Designing an antibody against cholera enterotoxin subunit B

How can an antibody grip a surface of strands and loops where greasy side chains lie among polar groups and exposed backbone? This site on cholera enterotoxin subunit B poses that problem. Every structure and effect described here comes from computer prediction, and none is measured.

The target: MIKLKFGVFFTVLLSSAYAHGTPQNITDLCAEYHNTQIYTLNDKIFSYTESLAGKREMAIITFKNGAIFQVEVPGSQHIDSQKKAIERMKDTLRIAYLTEAKVEKLCVWNNKTPHAIAAISMAN

The starting antibody variable domains: VH: QVQLVQSGAEVKKPGASVKVSCKAFGYTFDFHTVHWVRQAPGQGLEWVGWIIIFNGLTNYAQKFQGRVTMTRDTSISTAYMELSRLRSDDTAVYYCARAIGWDLEQLIWGQGTMVTVSS VL: DIQMTQSPSSVSASVGDRVTIACRASESVINFLNWYQQRPGKAPQLLIYAASKLKSGVPSRFSGSGSGTDFTLTINSLQPEDFATYYCQQGFSPHGTFGGGTKLEIK

This is the structural model for those sequences.
């Protein structure tokens, strides 16, 4: 996990993908991986929905502009460190929602529907 | 193939209501946002509002607040826009559009529904 | 709501020309600015999102630039199929608003 001086930032899949120096920001970090893109929100989370249907835990966040993002359900394709990062991401989003924190940027996997959060930056 | 199919043209009198449907094909309806945009004859585009299909939350342009209701029925992959207390200046083509919020790479438009309001 | 002002309202140009269309927001929209093309009788089609990102399948002769309040759509080497009306739209605020449109007529 890489922290930036502006905010808290988690990644599910950003560990050791490339032989590069440490990224200085979420945009550079996101660009090191395939099937990713950056969203710049500069807004608080509009809604947070967590589903317990079918014993699955899934979190959906939205923004006032209609953007929708998910935190993926942990599955067999995820190693233990990724499963822990997924849970930490849900915790971060809950806190951000309840505190009305300004989400600066999201790095997302764009090969998932909704796009799945890989990293978040917040600027207070 | 991904597409949105809208209900047919409507002719209404002032004071009436209209409900336009937008049925989705070829994608997972629940995980997208549906926008509604209108265009009066010879005029530009005007955003009416959006609905988040997953949870049913809506946001409406201020001029339509109190007169528009957007709903969905996920069992038939259909979004609805109802506009009440119609006026002649509500005459327009009403489009639905699918997006993931304002991530418009996957934007798809319906064919449009003409709503005519005349006395 | 954020007001979006487009200029010019119409332009006539020849095939092969370079055309520039401007869009100004009443307050900063950062880079949440989209450009659409609408051919007569058709639904609008996205050209550019996030100020400068070309939608898949859009010809490279289209480009977008700008940030904050001032944005530009540029069409290089105008083609006959580019006859259409062009709209900007901000997606920064909850109430996405469109510009008034620019009608491009091919001489």
């Amino acid at each position: 996990m890489i922290k930036l001086k502006f905010g808290v930032f988690f990644t599910v899949l950003l560990s050791s993908a490339y032989a590069h120096g440490t990224p200085q920001n979420i945009t550079d970090l996101c660009a090191e991986y395939h099937n990713t893109q950056i969203y710049t929100l500069n807004d608080k989370i509009f809604s947070y929905t967590e589903s317990l249907a079918g014993k699955r835990e899934m979190a959906i966040i939205t923004f006032k502009n209609g953007a929708i993002f998910q935190v993926e359900v942990p599955g067999s394709q995820h190693i233990d460190s990724q499963k822990k990062a997924i849970e930490r991401m849900k915790d971060t989003l809950r806190i951000a929602y309840l505190t009305e924190a300004k989400v600066e940027k999201l790095c997302v996997w764009n090969n998932k529907t909704p796009h799945a959060i890989a990293a978040i930056s917040m600027a207070n | 193939q991904v597409q949105l199919v809208q209900s047919g043209a409507e002719v209404k009198k002032p004071g009436a209501s209209v409900k336009v449907s937008c049925k989705a094909f070829g994608y997972t309806f629940d995980f997208h946002t549906v926008h509604w945009v209108r265009q009066a004859p010879g005029q530009g585009l005007e955003w009416v509002g959006w609905i988040i299909i997953f949870n049913g939350l809506t946001n409406y342009a201020q001029k339509f607040q109190g007169r528009v209701t957007m709903t969905r029925d996920t069992s038939i992959s259909t979004a609805y826009m109802e506009l009440s207390r119609l006026r002649s200046d509500d005459t327009a083509v009403y489009y639905c559009a699918r997006a993931i919020g304002w991530d418009l790479e996957q934007l798809i438009w319906g064919q449009g529904t003409m709503v005519t309001v005349s006395s | 709501d954020i007001q979006m002002t487009q200029s010019p309202s119409s332009v006539s140009a020849s095939v092969g020309d370079r055309v520039t269309i401007a869009c100004r927001a009443s307050e900063s929209v950062i880079n949440f600015l989209n450009w659409y093309q609408q051919r007569p009788g058709k639904a609008p089609q996205l050209l550019i999102y996030a100020a400068s990102k070309l939608k898949s399948g859009v010809p490279s002769r289209f480009s977008g630039s700008g940030s904050g309040t001032d944005f530009t759509l540029t069409i290089n080497s105008l083609q006959p199929e580019d006859f259409a009306t062009y709209y900007c739209q901000q997606g920064f605020s909850p109430h996405g608003t469109f510009g008034g449109g620019t009608k491009l007529e091919i001489k």

Heavy and light chain residues carry the prefixes H: and L:, and target residues carry none. Numbering runs sequentially along each chain. Each mutant is built on and compared with the baseline, the best design so far.

H:F31 rests against T113 and P114, and H:F54 against T49, M58 and I60. Does predicted binding get better or worse with H:F31E and H:F54V together?

Far worse, and the mutant cannot be placed reliably on the target. Losing both rings probably removes important nonpolar contact, though the blame cannot be divided.

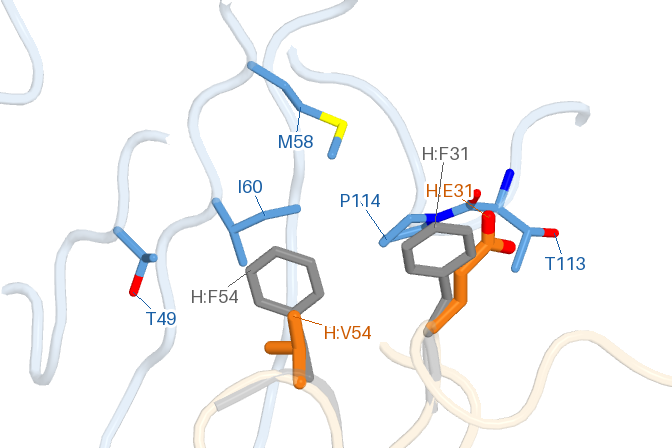
H:F31E and H:F54V overlaid on the baseline pose near T49, M58, I60, T113 and P114, with old side chains gray, new ones orange and target residues blue. The close-ups each come from a single predicted structure, whose polar contacts are dashed; the text follows the consensus of the predictions, so the two can differ.

H:T33 hydrogen bonds to the backbone of G66, while H:F54 covers T49, M58 and I60. What is the impact of H:T33L with H:F54Q on computed binding strength?

It falls sharply, and no trustworthy pose emerges. Leucine's side chain cannot hydrogen bond, and glutamine puts a polar amide on a largely greasy patch. Either could be responsible.

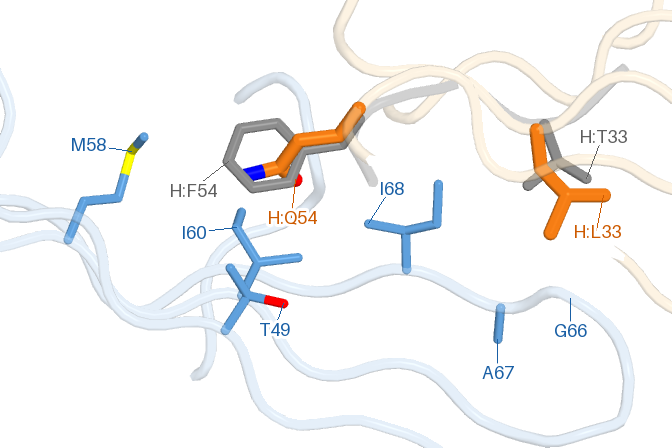
H:T33L and H:F54Q overlaid on the baseline pose near T49, M58, I60 and G66.

H:W102, in the third heavy chain loop, only grazes N65, G66 and A67. Is the antibody expected to attach better after H:W102I?

No, about as before, so the baseline stands. Isoleucine settles against Y39 and A67, suggesting that a smaller nonpolar group can stand in for the large ring.

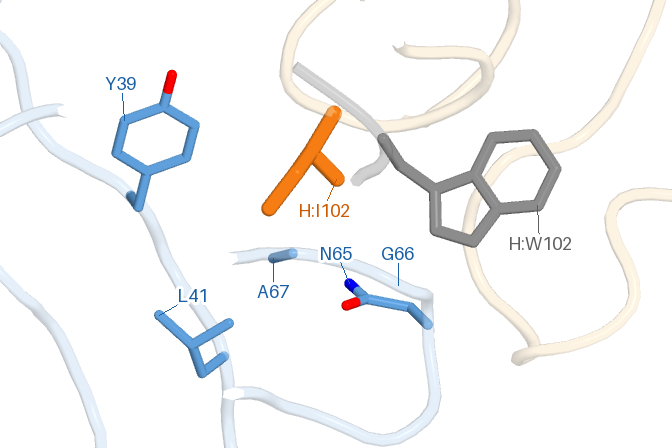
H:W102I beside Y39, N65, G66 and A67.

Its neighbor H:G101 lightly touches G66 and A67. Does H:G101L hurt or help modelled binding?

It hurts, and the antibody's placement becomes uncertain. There may be no room for leucine, or the loop may need a backbone shape that favors glycine.

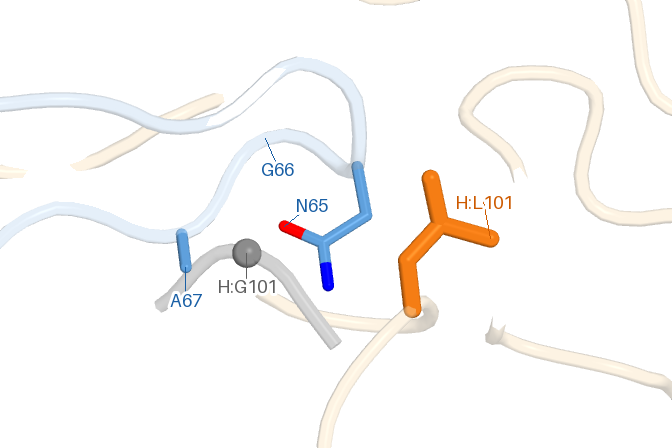
H:G101L overlaid on the baseline pose near N65, G66 and A67.

H:H32, in the first heavy chain loop, just brushes T113. Is H:H32Y a predicted upgrade?

No, it is a sideways move and is not kept. Tyrosine lies more fully against T113, but the added contact brings no evident gain.

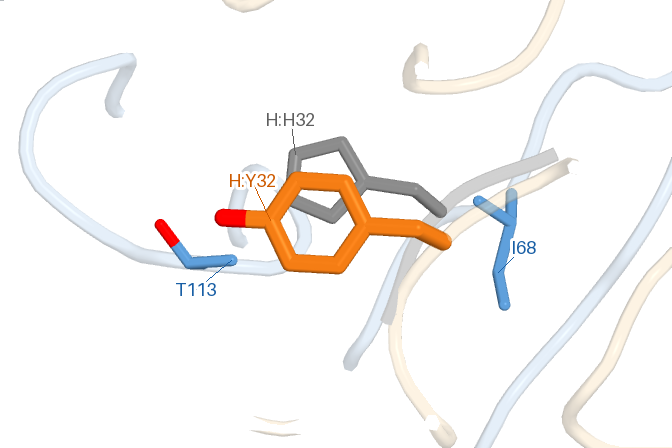
H:H32Y beside I68 and T113.

L:P94, in the third light chain loop, leans on K64. Does predicted binding get better or worse with L:P94G?

Better, and this mutant becomes the baseline. Glycine only skims K64 and N65, so contacts do not explain the gain. Removing proline's constraint may let the loop settle more comfortably.

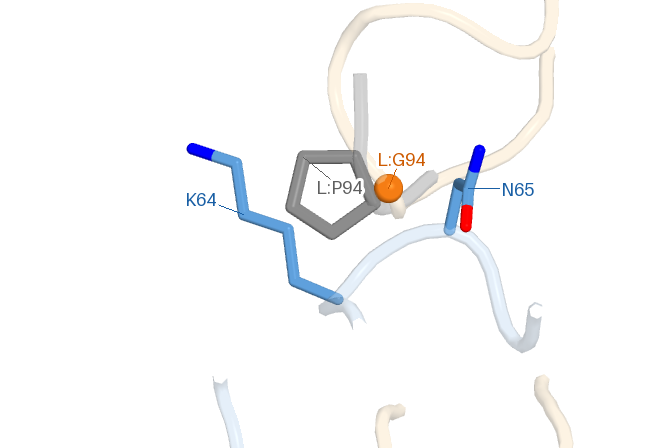
L:P94G beside K64 and N65.

L:F32, in the first light chain loop, sits against T40 and L41. How does L:F32W affect computed binding strength?

It increases, and the mutation is carried forward. Tryptophan contacts Y39, L41 and A67 and hydrogen bonds to the T40 backbone. Its broader ring and NH donor probably suit this mix of greasy surface and exposed backbone. Elsewhere, L:I30 reaches T40 and the L:F92 backbone bonds to N65, while H:W50 loses its hydrogen bond to the K64 backbone.

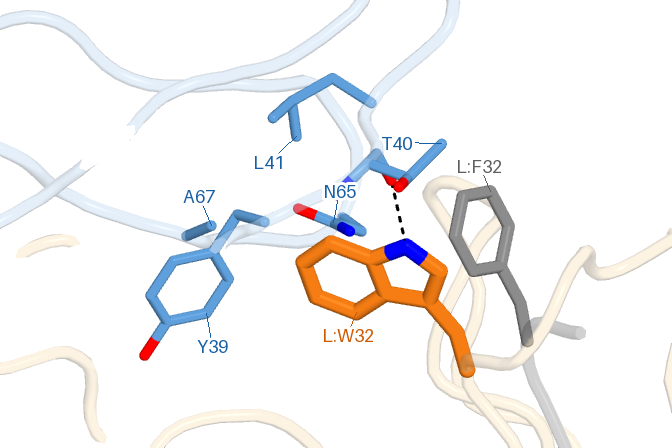
L:F32W among Y39, T40, L41 and A67.

L:W32 now spans Y39, T40, L41 and A67, and L:F92 has its backbone bond to N65. Is the antibody expected to attach better after L:W32G with L:F92L?

No, it is expected to attach less well. Glycine makes no lasting contact, and leucine scarcely reaches L41 and N65. L:I30 leaves T40, although H:W102 gains Y39. The missing tryptophan is a plausible cause, but the pair does not isolate it.

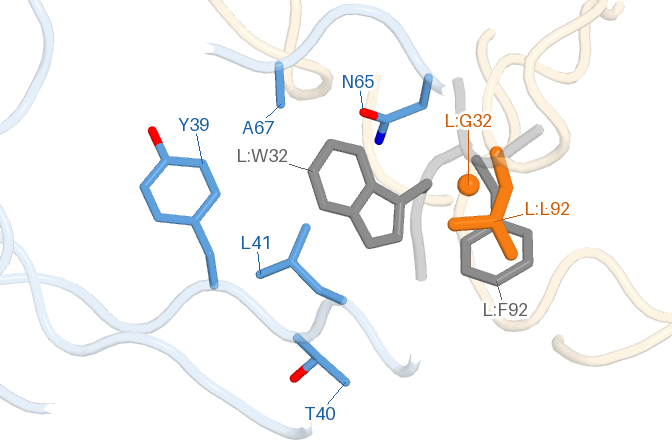
L:W32G and L:F92L near Y39, T40, L41 and N65.

H:I100 has no consistent contact with the target, while H:W102 now lies against N65 and G66. Do H:I100G and H:W102V together hurt or help modelled binding?

They help, and both join the baseline. Glycine grazes I68 and valine meets Y39. H:W50 regains its bond to the K64 backbone, while L:F92 loses its bond to N65. A slimmer loop may fit better, but neither mutation can claim the credit alone.

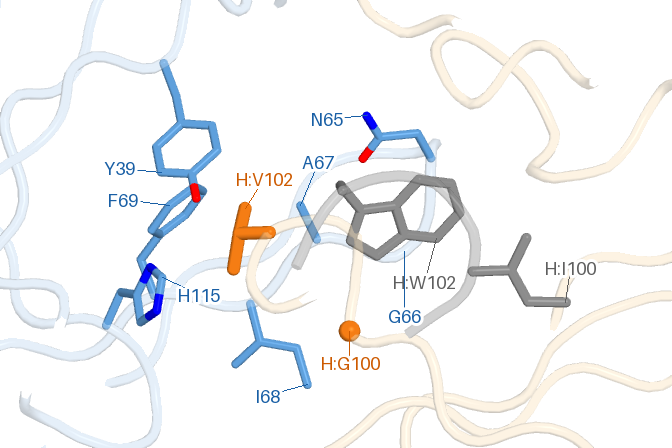
H:I100G and H:W102V near Y39, N65, G66 and I68.

H:G100 makes only glancing contact with I68. Is H:G100Y a predicted upgrade?

No, it is a downgrade, even though tyrosine reaches H115, H:I52 gains I68 and L:W32 presses on T40. The added contacts do not explain the loss. Perhaps the loop benefits from glycine's small size or flexibility.

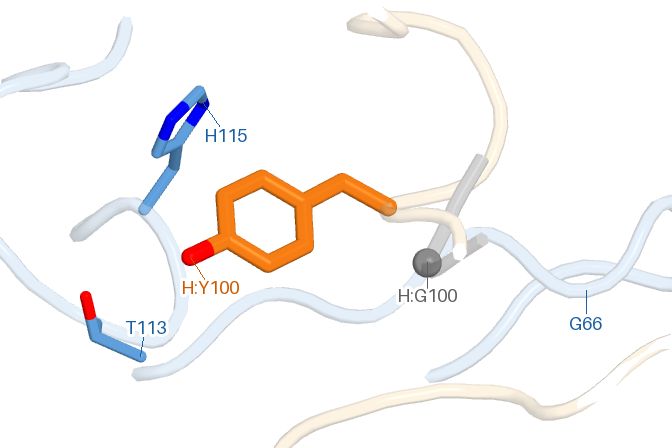
H:G100Y beside G66, T113 and H115.

L:H95, in the third light chain loop, makes no sustained contact with the target. Does predicted binding get better or worse with L:H95P?

Most likely neither, so histidine stays. Proline does not engage the target either, which may be why the swap is tolerated.

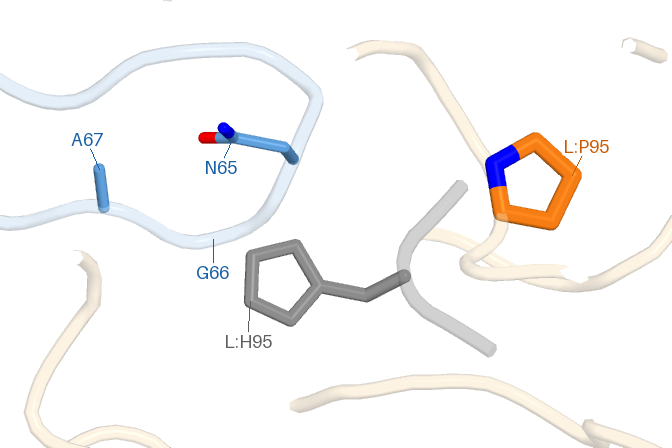
L:H95P shown with N65, G66 and A67.

In the current baseline, H:F54 contacts T49, R56, M58 and I60. What does H:F54E do to computed binding strength?

It decreases greatly, leaving no dependable pose. Burying a carboxylate against methionine and isoleucine is probably costly, even with R56 nearby. This single mutation shows that the position matters, and the earlier pairs containing valine or glutamine are consistent with a need for a large nonpolar group.

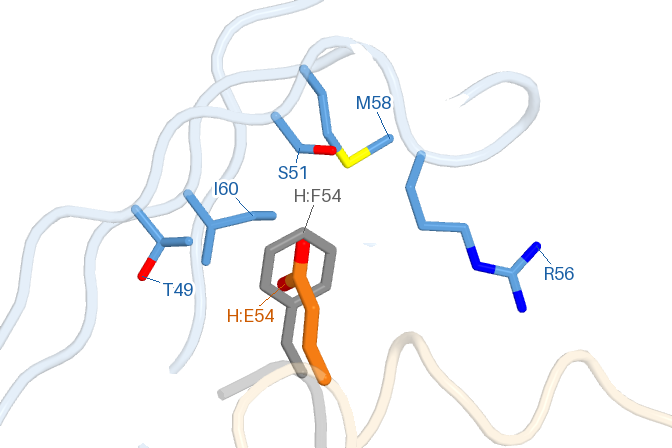
H:F54E overlaid on the baseline pose near T49, R56, M58 and I60.

H:I52, in the second heavy chain loop, rests on T62. Is the antibody expected to attach better after H:I52W?

No, the prediction is far worse. Tryptophan touches T49, I60, T62 and I68, and contacts form elsewhere with I68, A67 and N65. However, H:D30 loses its salt bridge to R56, and H:F31 leaves T113. The bulky ring may push the neighboring loop out of position.

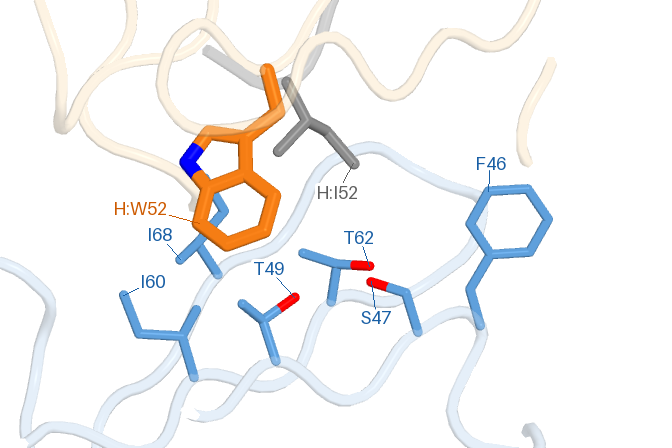
H:I52W among T49, I60, T62 and I68.

H:G101 now just brushes A67. Does H:G101K hurt or help modelled binding?

It hurts. Lysine reaches H115, but R56 loses both its salt bridge with H:D30 and its contact with H:F54. Since leucine also fares worse here, the trouble probably lies in replacing glycine more than in adding charge.

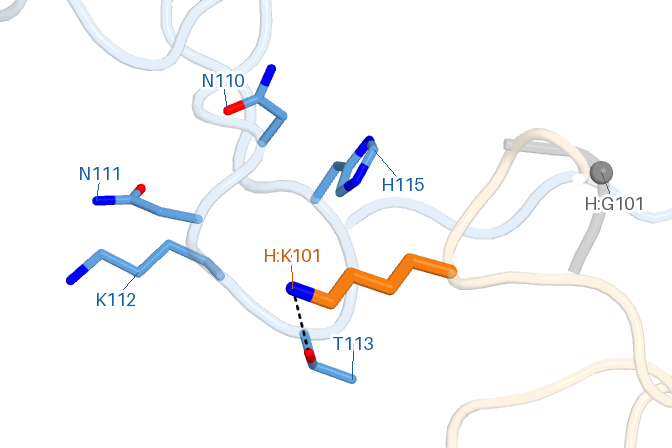
H:G101K near K112, T113 and H115, with the baseline antibody overlaid on the mutant's pose.

L:S93, in the third light chain loop, lightly touches K64 and N65. Is L:S93G a predicted upgrade?

Yes, it is an upgrade and is kept. Glycine touches the same residues just as lightly, so contacts offer no explanation. As at L:G94, backbone freedom may help.

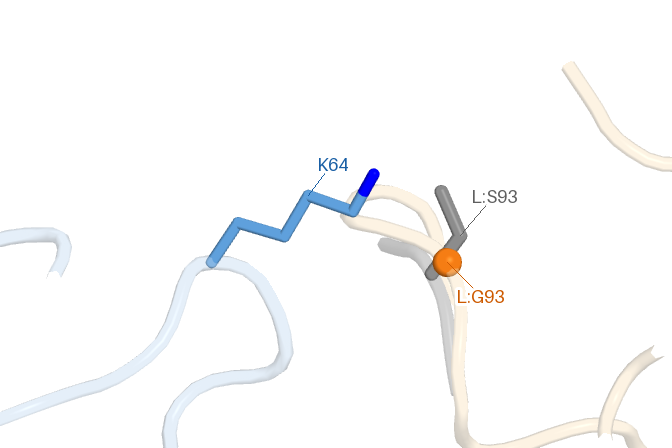
L:S93G beside K64.

This last mutant is the best overall. It carries H:I100G, H:W102V, L:F32W, L:S93G and L:P94G, has a confidently modelled interface, and is predicted to bind far better than the start.

Its sequence: VH: QVQLVQSGAEVKKPGASVKVSCKAFGYTFDFHTVHWVRQAPGQGLEWVGWIIIFNGLTNYAQKFQGRVTMTRDTSISTAYMELSRLRSDDTAVYYCARAGGVDLEQLIWGQGTMVTVSS VL: DIQMTQSPSSVSASVGDRVTIACRASESVINWLNWYQQRPGKAPQLLIYAASKLKSGVPSRFSGSGSGTDFTLTINSLQPEDFATYYCQQGFGGHGTFGGGTKLEIK

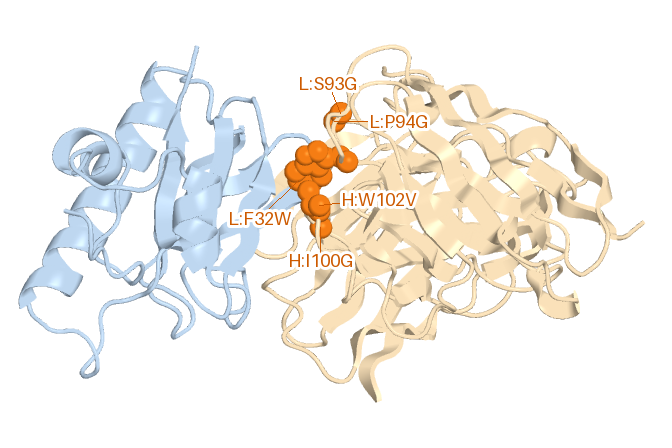
The final complex, with the target pale blue, the antibody pale orange and side chains that differ from the start as orange spheres.

What, then, does this target want? The predictions favor aromatic side chains spread across the site: H:F54 on T49, M58 and I60; H:F31 on M58, T113 and P114; H:W50 on F46 and K64 through G66; and L:W32 on Y39, L41 and N65. Of these, only H:F54 and L:W32 are supported by single mutations. Smaller nonpolar residues fill in at H:I52, H:L57, H:V102 and L:I30, while H:D103 lies against H115.

The modelled interface also uses hydrogen bonds. H:T33, H:W50 and L:W32 bond to the target backbone, H:N55 to S47, and the L:G91 backbone to N65.

In the third loops, the predictions favor glycine at H:G100, H:G101, L:G93 and L:G94, despite its slight contact with the target. They argue against a negative charge in place of H:F54, and against bulky replacements for H:I52, H:G100 or H:G101, even when the larger residue touches more of the surface.